The target is the small ribosomal subunit protein bS6 from Dictyoglomus turgidum.

Target sequence: MRKYEIMCLISPELSEEDFKTLYEGIQQDIQNLGGEVQNVDVWGKRTLAYPVKKFTEGYYVVMNFLFPQTQLPEFERRLKLREKLLRYMITLLEKEE

Starting antibody Fv, numbered sequentially along its heavy (H:) and light (L:) chains: VH: EVQLVESGGGLVQPGGSLRLSCAASGFTSRYPTMNWVRQAPGKGLEWVGQILFMFDDYTTHYAESVKGRFTISRDDSKNSLYLQMNSLKTEDTAVYYCARLDLSPKDVPLYWGQGTTVTVSS VL: DIVMTQTPLSLSVTPGQPASISCKSSQSLVDSLGINLLNWVLQKPGQSPQRLIYEASKRDSGVPDRFSGSGSGTDFTLKISRVEAEDVGVYYCMQSLDGWTFGQGTKLEIK

Predicted starting complex, target first:
């Protein structure tokens, strides 16, 4: 298991309730694939520096999690199916020195 | 603890080139937007340009006065920001600061380096 | 291009007295979420710039509460309730809606 961080940009079209449902679904996927969510940092709706898929704003959430590296391809496959997840970035945080 | 240190300034002739660096240390934030700001002797502050984070495809923007001559890049593995300056003019003479804008849930801290001096003269 | 205009350009103040600096932008600085992207930056003599206020009225960490920002849209004000000797320097307003643009600066001196 390794430490990861995911930053998500989620469609501003969603209500705050639907935004929460979406990122909680991502947490469920992490857990179902053998990971563990350690922290969820909800940044909320923010203005984008440049448009993403025609939107000038979007919801941000950042999650820190432990995850089996071998399951990353399946996790990303599931992320890409989420139409309202406009963009994401996964970063390996293993080994602070 | 946190520190931004510019380097690479110096004396260069008009039409010359120079590359500035800005090294970041001690930051725990992972999503900075980086800026260059300059100040000509006895003058006010002037924005030079910015580079966004990888999440935003490292998109760059420039002040009109430097567009086409200056290029901003970053190397996140070295925590470094660069300003490549080509076709330098005497009006580019200034102290150049790097400025780091960290995004976080509660605030948006802005950090400045100490500056590096560029002199463009014959 | 967004133009930022400061008044006054120079201010001489007796210690303990208030000071006020006006900043006007050529267009609204309100973003799509209703946030005013106006900043106040101080450059003390011989030092790098430092931001005091962001989003028109929010103080950065460590900034004394005698500094306050107000305004919206195109008209903004920085107030110092009681000027102290360490407040000398050049104050810039800066828009951050579309790139960055600084005002001309206001030099604050102690009488």
């Amino acid at each position: 298991m390794r430490k990861y961080e995911i930053m998500c940009l989620i469609s501003p079209e969603l209500s705050e309730e639907d935004f929460k449902t979406l990122y909680e679904g991502i947490q469920q996927d992490i857990q179902n694939l053998g990971g563990e969510v350690q922290n969820v940092d909800v940044w909320g709706k923010r203005t984008l520096a440049y448009p993403v898929k025609k939107f000038t704003e979007g919801y941000y959430v950042v999650m820190n999690f432990l995850f089996p590296q071998t399951q990353l391809p399946e996790f990303e496959r599931r992320l890409k199916l989420r139409e309202k997840l406009l963009r994401y970035m996964i970063t390996l945080l293993e080994k602070e020195e | 603890e946190v520190q931004l240190v510019e380097s690479g300034g110096g004396l260069v002739q008009p039409g010359g080139s120079l590359r500035l660096s800005c090294a970041a240390s001690g930051f725990t934030s992972r999503y900075p937007t980086m800026n260059w700001v300059r100040q000509a002797p006895g003058k006010g502050l002037e924005w030079v340009g910015q580079i966004l984070f990888m999440f935003d495809d490292y998109t760059t923007h420039y002040a009109e006065s430097v567009k086409g001559r200056f290029t901003i890049s970053r190397d996140d593995s070295k925590n470094s920001l660069y300003l490549q300056m080509n076709s330098l003019k005497t009006e580019d003479t200034a102290v150049y600061y790097c400025a780091r804008l960290d995004l976080s849930p509660k605030d948006v801290p802005l950090y400045w380096g100490q500056g590096t001096t560029v002199t463009v003269s014959s | 291009d967004i133009v930022m205009t400061q008044t006054p350009l120079s201010l001489s103040v007796t210690p303990g007295q208030p000071a006020s600096i006006s900043c006007k932008s050529s267009q609204s600085l309100v973003d799509s979420l209703g946030i005013n992207l106006l900043n106040w930056v101080l450059q003390k003599p011989g030092q790098s710039p430092q931001r005091l206020i962001y989003e028109a009225s929010k103080r950065d960490s460590g900034v004394p509460d005698r500094f306050s920002g107000s305004g919206s849209g195109t008209d903004f004000t920085l107030k110092i309730s009681r000027v102290e000797a360490e407040d000398v320097g050049v104050y810039y307003c800066m828009q951050s809606l579309d790139g960055w643009t600084f005002g001309q600066g206001t030099k604050l001196e102690i009488k």

All structures and binding effects described here are predicted by computation rather than measured.

## H:D57A

The CDR-H2 mutation H:D57A leaves predicted binding essentially unchanged. H:Asp57 forms a salt bridge with target Arg87, whereas alanine only grazes target Tyr50, so the charge pair appears dispensable. The starting design remains the baseline.

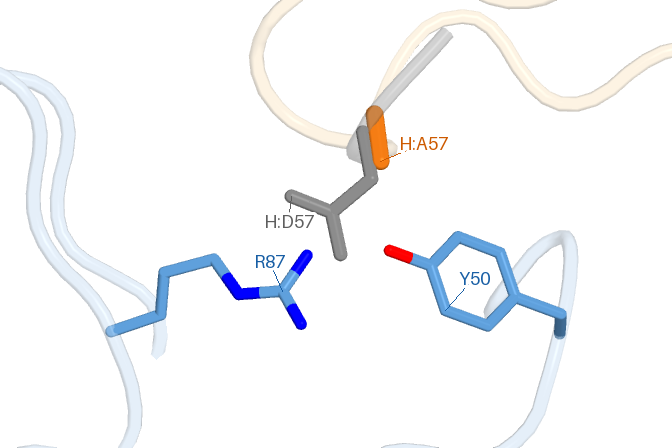
H:D57A beside target Tyr50 and Arg87, with the old side chain gray, the new one orange and target residues blue. The close-ups each come from a single predicted structure, whose polar contacts are dashed; only those that persist from model to model count as bonds in the text.

## H:F55L and L:W100R

Combining H:F55L with L:W100R makes the modelled interaction much weaker. H:Phe55 lies against target Met7, Leu9, Tyr60, Arg87, Tyr88 and Met89, while L:Trp100 has no consistent target contact. The mutant cannot be placed reliably. Leucine may underfill this largely hydrophobic patch, or arginine may disturb CDR-L3.

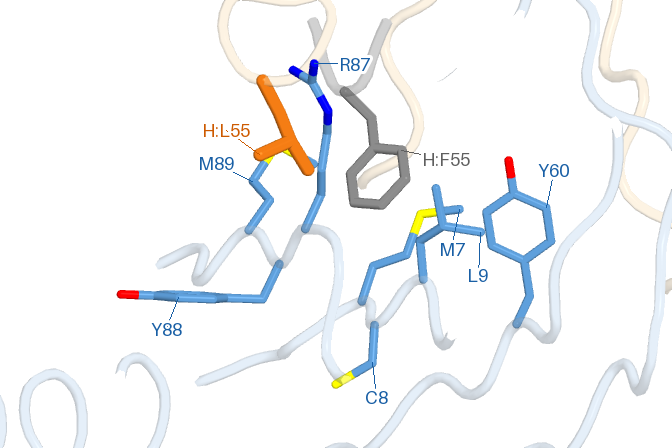
H:F55L among target Met7, Leu9, Tyr60 and Met89.

## H:P105T

With H:P105T, the design is about as likely to bind, by the model. Threonine gives up proline's packing against target Asp41 and Trp43 but keeps the backbone hydrogen bond to Arg46. A second backbone bond to that arginine passes from H:Ser104 to H:Leu103, suggesting that CDR-H3 can adjust.

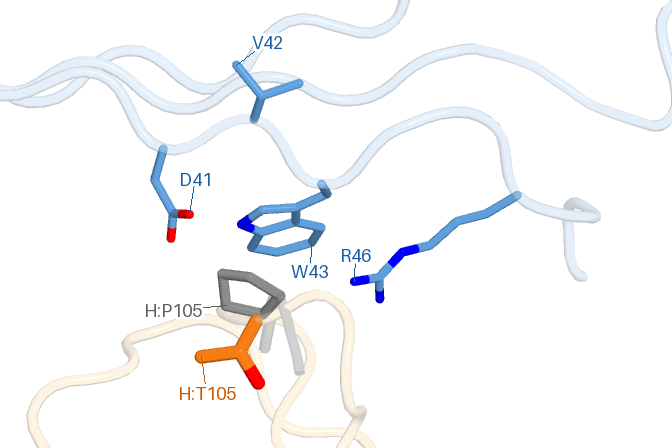
H:P105T near target Asp41, Trp43 and Arg46.

## H:L52Y

H:L52Y is predicted neither to improve nor to impair binding. Leucine touches target Ala49 and Tyr50, but the larger tyrosine retains only Ala49, and H:Phe53 shifts from target Met89 to Met7. The added ring finds no new partner.

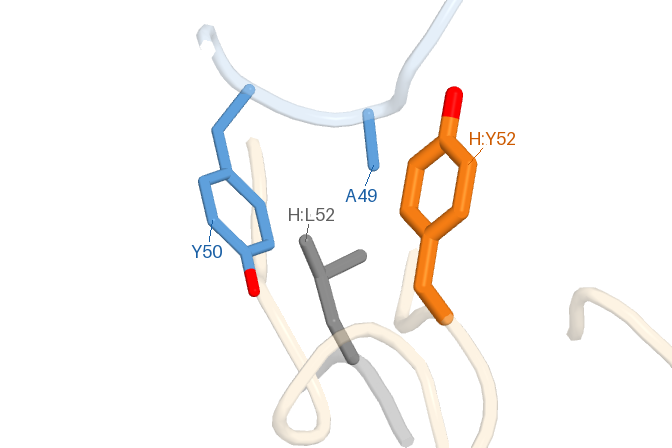
H:L52Y beside target Ala49 and Tyr50.

## H:S104W and L:S32N

The pair H:S104W and L:S32N leaves the modelled interaction about as strong. Tryptophan trades serine's backbone bond to target Arg46 for a hydrogen bond to Asp41 and packing against Asp41 and Trp43. H:Pro105 loses that same packing, which may cancel any gain. L:Asn32 hydrogen-bonds to target Thr47 in place of Glu57.

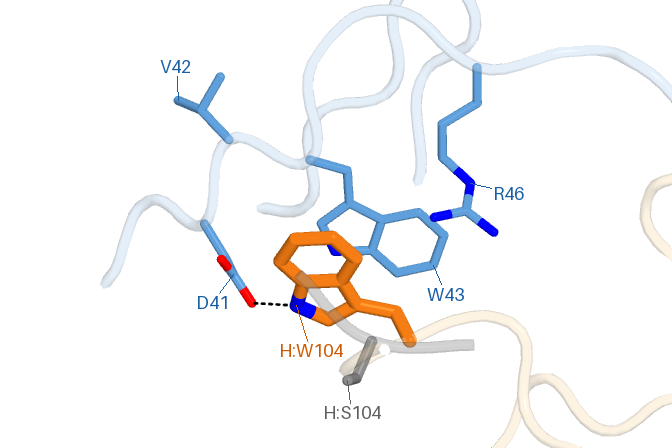
H:S104W with target Asp41, Trp43 and Arg46.

## H:D56E and L:S32D

When H:D56E accompanies L:S32D, predicted binding hardly moves. H:Asp56 only brushes target Arg87, whereas the longer glutamate rests against Tyr50. The hydrogen bond from light-chain position 32 switches from target Glu57 to Thr56. The mutations may each be neutral or may offset one another.

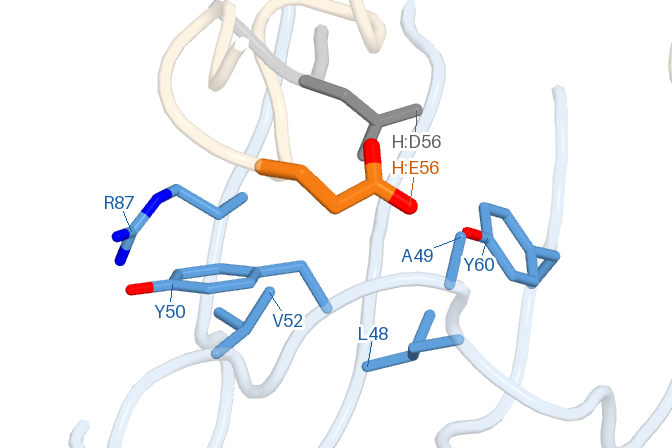
H:D56E near target Leu48, Tyr50 and Arg87.

## H:D56Q

H:D56Q is predicted to improve binding, and this mutant becomes the baseline. Glutamine exchanges aspartate's marginal contact with target Arg87 for packing against Tyr50, although H:His61 stops packing against that ring. Glutamate reaches the same tyrosine, so a neutral side chain may suit the site better, but the accompanying L:S32D clouds that comparison.

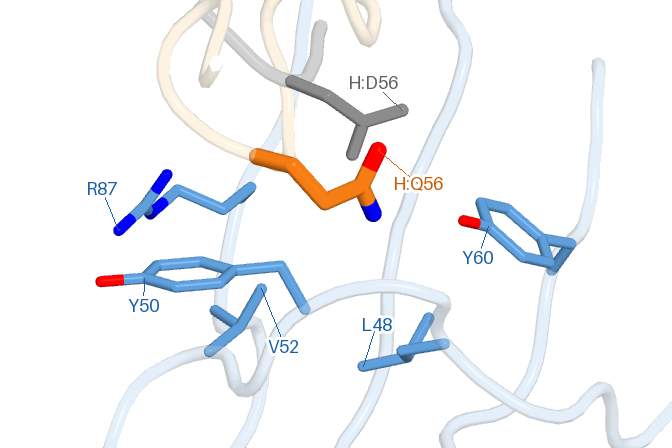
H:D56Q near target Tyr50, Val52 and Arg87.

## H:R30K and H:F55Y

A mutant carrying H:R30K and H:F55Y is far less likely to bind, by the model, and yields no dependable complex. Lysine keeps the charge, though not the shape, of the arginine that pairs with target Glu5. Tyrosine adds a hydroxyl where H:Phe55 meets the nonpolar target residues Met7, Leu9 and Met89. A second large loss involving H:Phe55 suggests a demanding fit, although neither mutant isolates it.

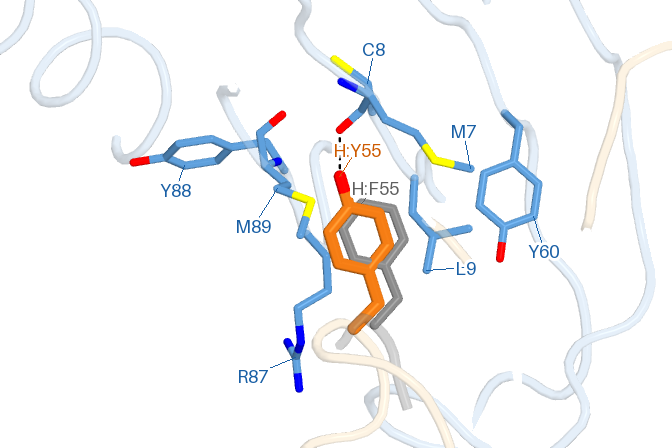
H:F55Y among target Met7, Leu9, Tyr88 and Met89.

## H:F53L and H:L103P

Together, H:F53L and H:L103P have little effect on predicted binding. H:Leu53 loses phenylalanine's contact with target Met7, while H:Pro103 preserves the packing against Trp43. H:Pro105 loses its backbone bond to target Arg46, but H:Arg30 gains contact with Leu93 and H:Tyr31 with Glu5 and Val62, perhaps in compensation.

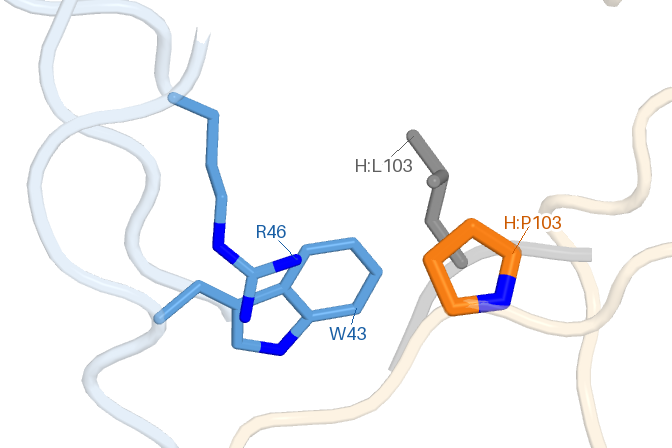
H:L103P beside target Trp43 and Arg46.

## H:F53Y

After H:F53Y, the modelled interaction holds steady. A hydrogen bond to target Tyr60 replaces packing against Met7. H:Gln56 also bonds to the target backbone at Ala49 and Tyr50, and H:Phe55 reaches Cys8. The new polar bonds may only repay the cost of removing those groups from water.

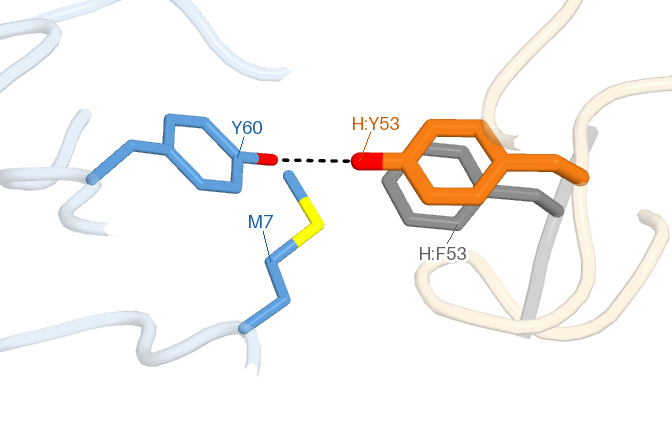
H:F53Y with target Met7 and Tyr60.

## H:L52M

With H:L52M, the modelled interaction gets stronger, and the mutation joins H:D56Q in the baseline. Leucine here contacts target Ala49, whereas methionine lies against Tyr50, and H:His61 regains packing and a hydrogen bond with that tyrosine. A flexible, unbranched side chain plausibly fits this target loop better than leucine or tyrosine does.

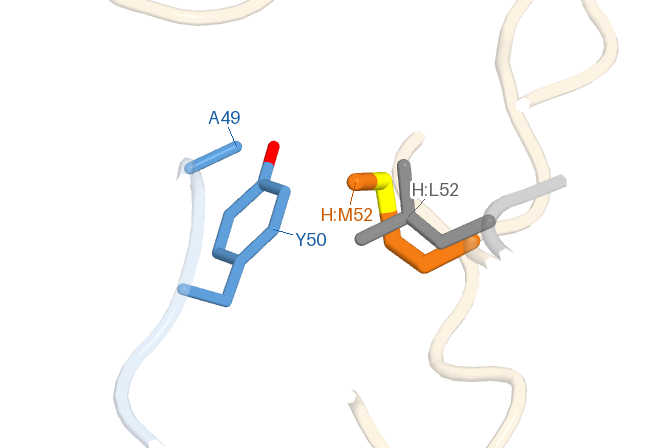
H:L52M beside target Ala49 and Tyr50.

## H:Q56V and H:P105S

Adding H:Q56V and H:P105S makes the design more likely to bind, by the model, and both are carried forward. Valine loses glutamine's packing against target Tyr50 and only skims Leu48 and Thr56. Serine keeps proline's contact with target Trp43 and hydrogen-bonds to Asp41, giving up the backbone bond to Arg46.

Elsewhere, H:Tyr31 and H:Met52 gain packing, H:Phe53 and H:Leu103 lose some, and L:Asp31 loses its bond to target Thr47. The serine hydroxyl suits an acidic partner, but neither mutation can be credited alone.

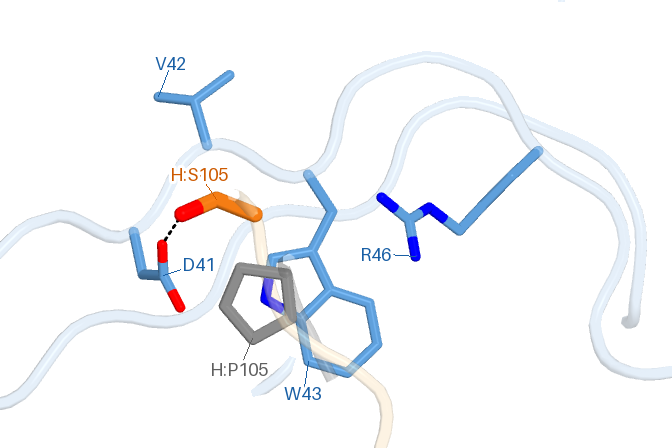
H:P105S near target Asp41, Trp43 and Arg46.

## H:D57E and H:S104P

H:D57E with H:S104P is predicted to impair binding severely, and no reliable bound arrangement emerges. In the baseline, H:Asp57 pairs with target Arg87 and the H:Ser104 backbone bonds to Arg46. Earlier mutants lose each contact without penalty, so the likelier causes are proline distorting CDR-H3 or the longer glutamate fitting poorly.

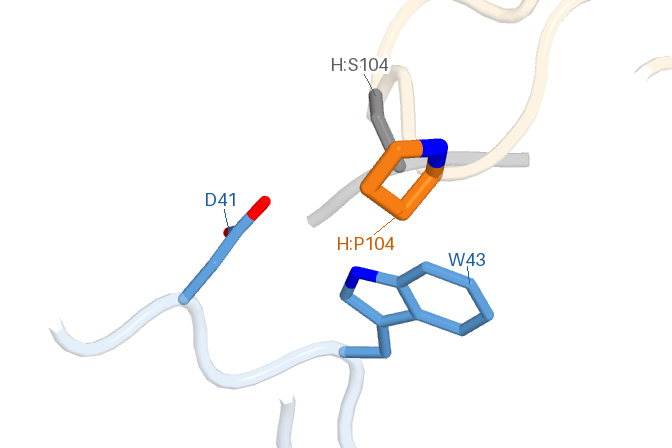
H:S104P beside target Asp41 and Trp43.

## L:L33Y

L:L33Y makes no appreciable difference to predicted binding. Like leucine, tyrosine rests against target Lys45 and Arg46, and it also reaches Glu57, while H:Arg30 loses contact with Thr91. These long charged side chains seem to accept either packing partner.

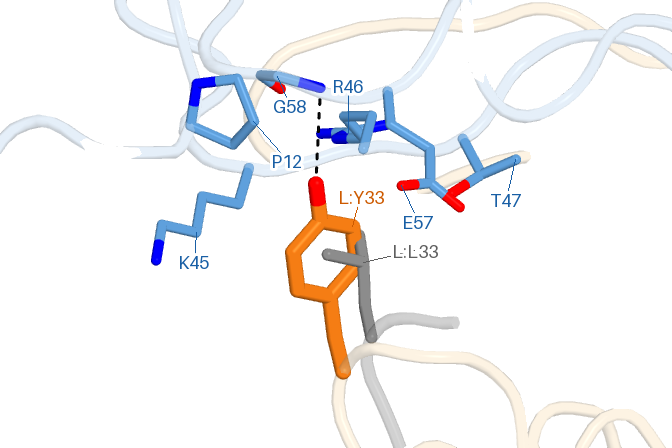
L:L33Y with target Lys45, Arg46 and Glu57.

## H:V56F and L:L37R

H:V56F and L:L37R together strengthen the modelled interaction, and both enter the baseline. Where valine scarcely reaches the target, phenylalanine packs against Leu48, Ala49, Thr56 and Tyr60. It takes over target Leu48 from H:Met52 and H:Phe53, and Tyr60 from H:Phe55. L:Leu37 has no regular target contact, and arginine only grazes Thr47. The aromatic packing is thus the more plausible cause, though it is not tested alone.

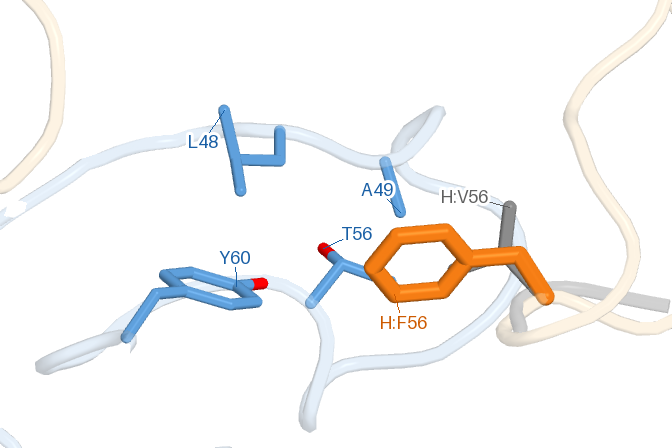
H:V56F among target Leu48, Ala49, Thr56 and Tyr60.

## H:D57Y and L:D31N

With H:D57Y and L:D31N, the modelled interaction gets far weaker, and the binder's placement becomes uncertain. The replaced aspartates form, respectively, a salt bridge with target Arg87 and a hydrogen bond to Thr47. Since alanine is tolerated in place of H:Asp57, tyrosine's bulk is more suspect than the lost charge, although L:D31N may also be responsible.

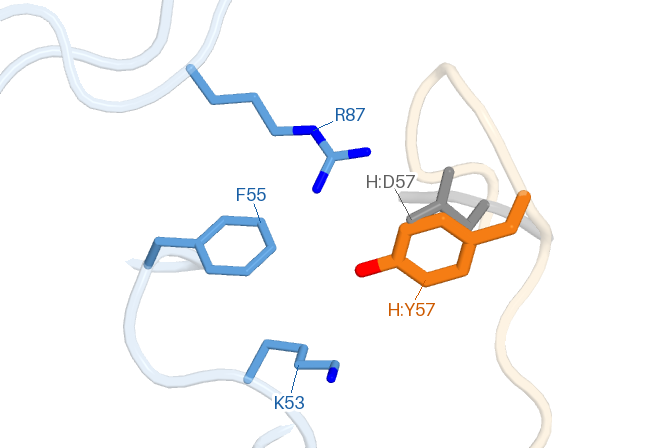
H:D57Y laid onto the earlier design's pose, near target Lys53, Phe55 and Arg87.

## H:F56W and H:D57A

The mutant with H:F56W and H:D57A is about as likely to bind as the baseline, by the model, and is not kept. Tryptophan retains target Leu48, trades Ala49 and Thr56 for Leu9 and Val52, and hydrogen-bonds to Tyr60. Alanine again removes the salt bridge to target Arg87. The site around H:Phe56 appears to accommodate either aromatic ring, at least beside a small neighbour.

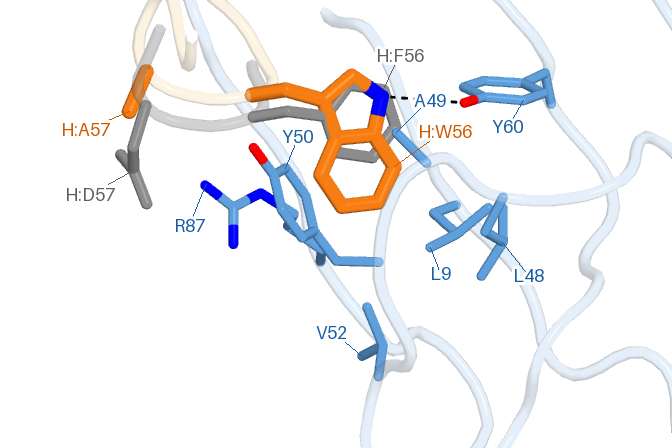
H:F56W and H:D57A with target Leu9, Leu48, Val52, Tyr60 and Arg87.

## What the predictions favor

The best design carries H:L52M, H:D56F, H:P105S and L:L37R relative to the start. It is predicted to bind far better, and its interface is modelled with confidence.

Final sequences: VH: EVQLVESGGGLVQPGGSLRLSCAASGFTSRYPTMNWVRQAPGKGLEWVGQIMFMFFDYTTHYAESVKGRFTISRDDSKNSLYLQMNSLKTEDTAVYYCARLDLSSKDVPLYWGQGTTVTVSS VL: DIVMTQTPLSLSVTPGQPASISCKSSQSLVDSLGINRLNWVLQKPGQSPQRLIYEASKRDSGVPDRFSGSGSGTDFTLKISRVEAEDVGVYYCMQSLDGWTFGQGTKLEIK

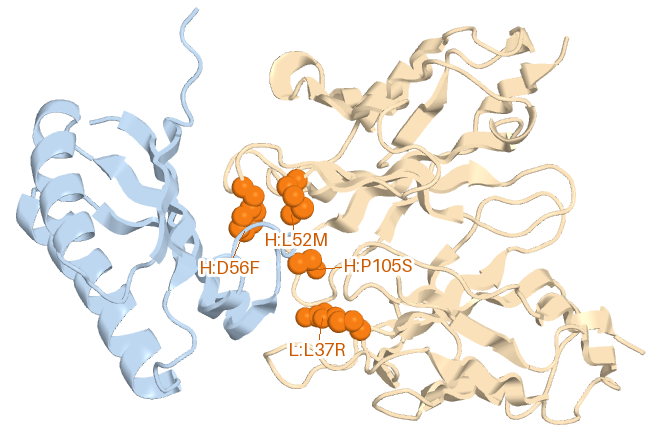
The whole final complex, with the target pale blue, the binder pale orange and side chains that differ from the start as orange spheres.

The predictions favor a hydrophobic CDR-H2 at the heart of the interface. H:Phe55 covers the target strands around Met7, Leu9 and Met89, supported by H:Phe53 and H:Met54. Heavy-chain position 56 does best uncharged, with an aromatic ring against target Leu48 and Tyr60 in the leading designs, and position 52 prefers flexible methionine beside the target's Ala49 and Tyr50.

Around this core, H:Arg30 and H:Tyr31 offer a positive charge and a hydrogen bond to target Glu5, H:Leu103 gives Trp43 a nonpolar partner, and CDR-L1 hydrogen-bonds to Thr47 and Glu57. H:Ser105 and L:Arg37 belong to favorable pairs, but their separate value is unknown, and neither is a main contact in the final complex.

The predictions argue against replacing H:Phe55, even conservatively, enlarging H:Asp57 or putting proline in place of H:Ser104. Each warning rests on double mutants, so H:R30K, L:D31N and L:W100R also remain suspect. Larger aromatic side chains in place of H:Phe53, H:Ser104 or L:Leu33 are tolerated but bring no predicted gain.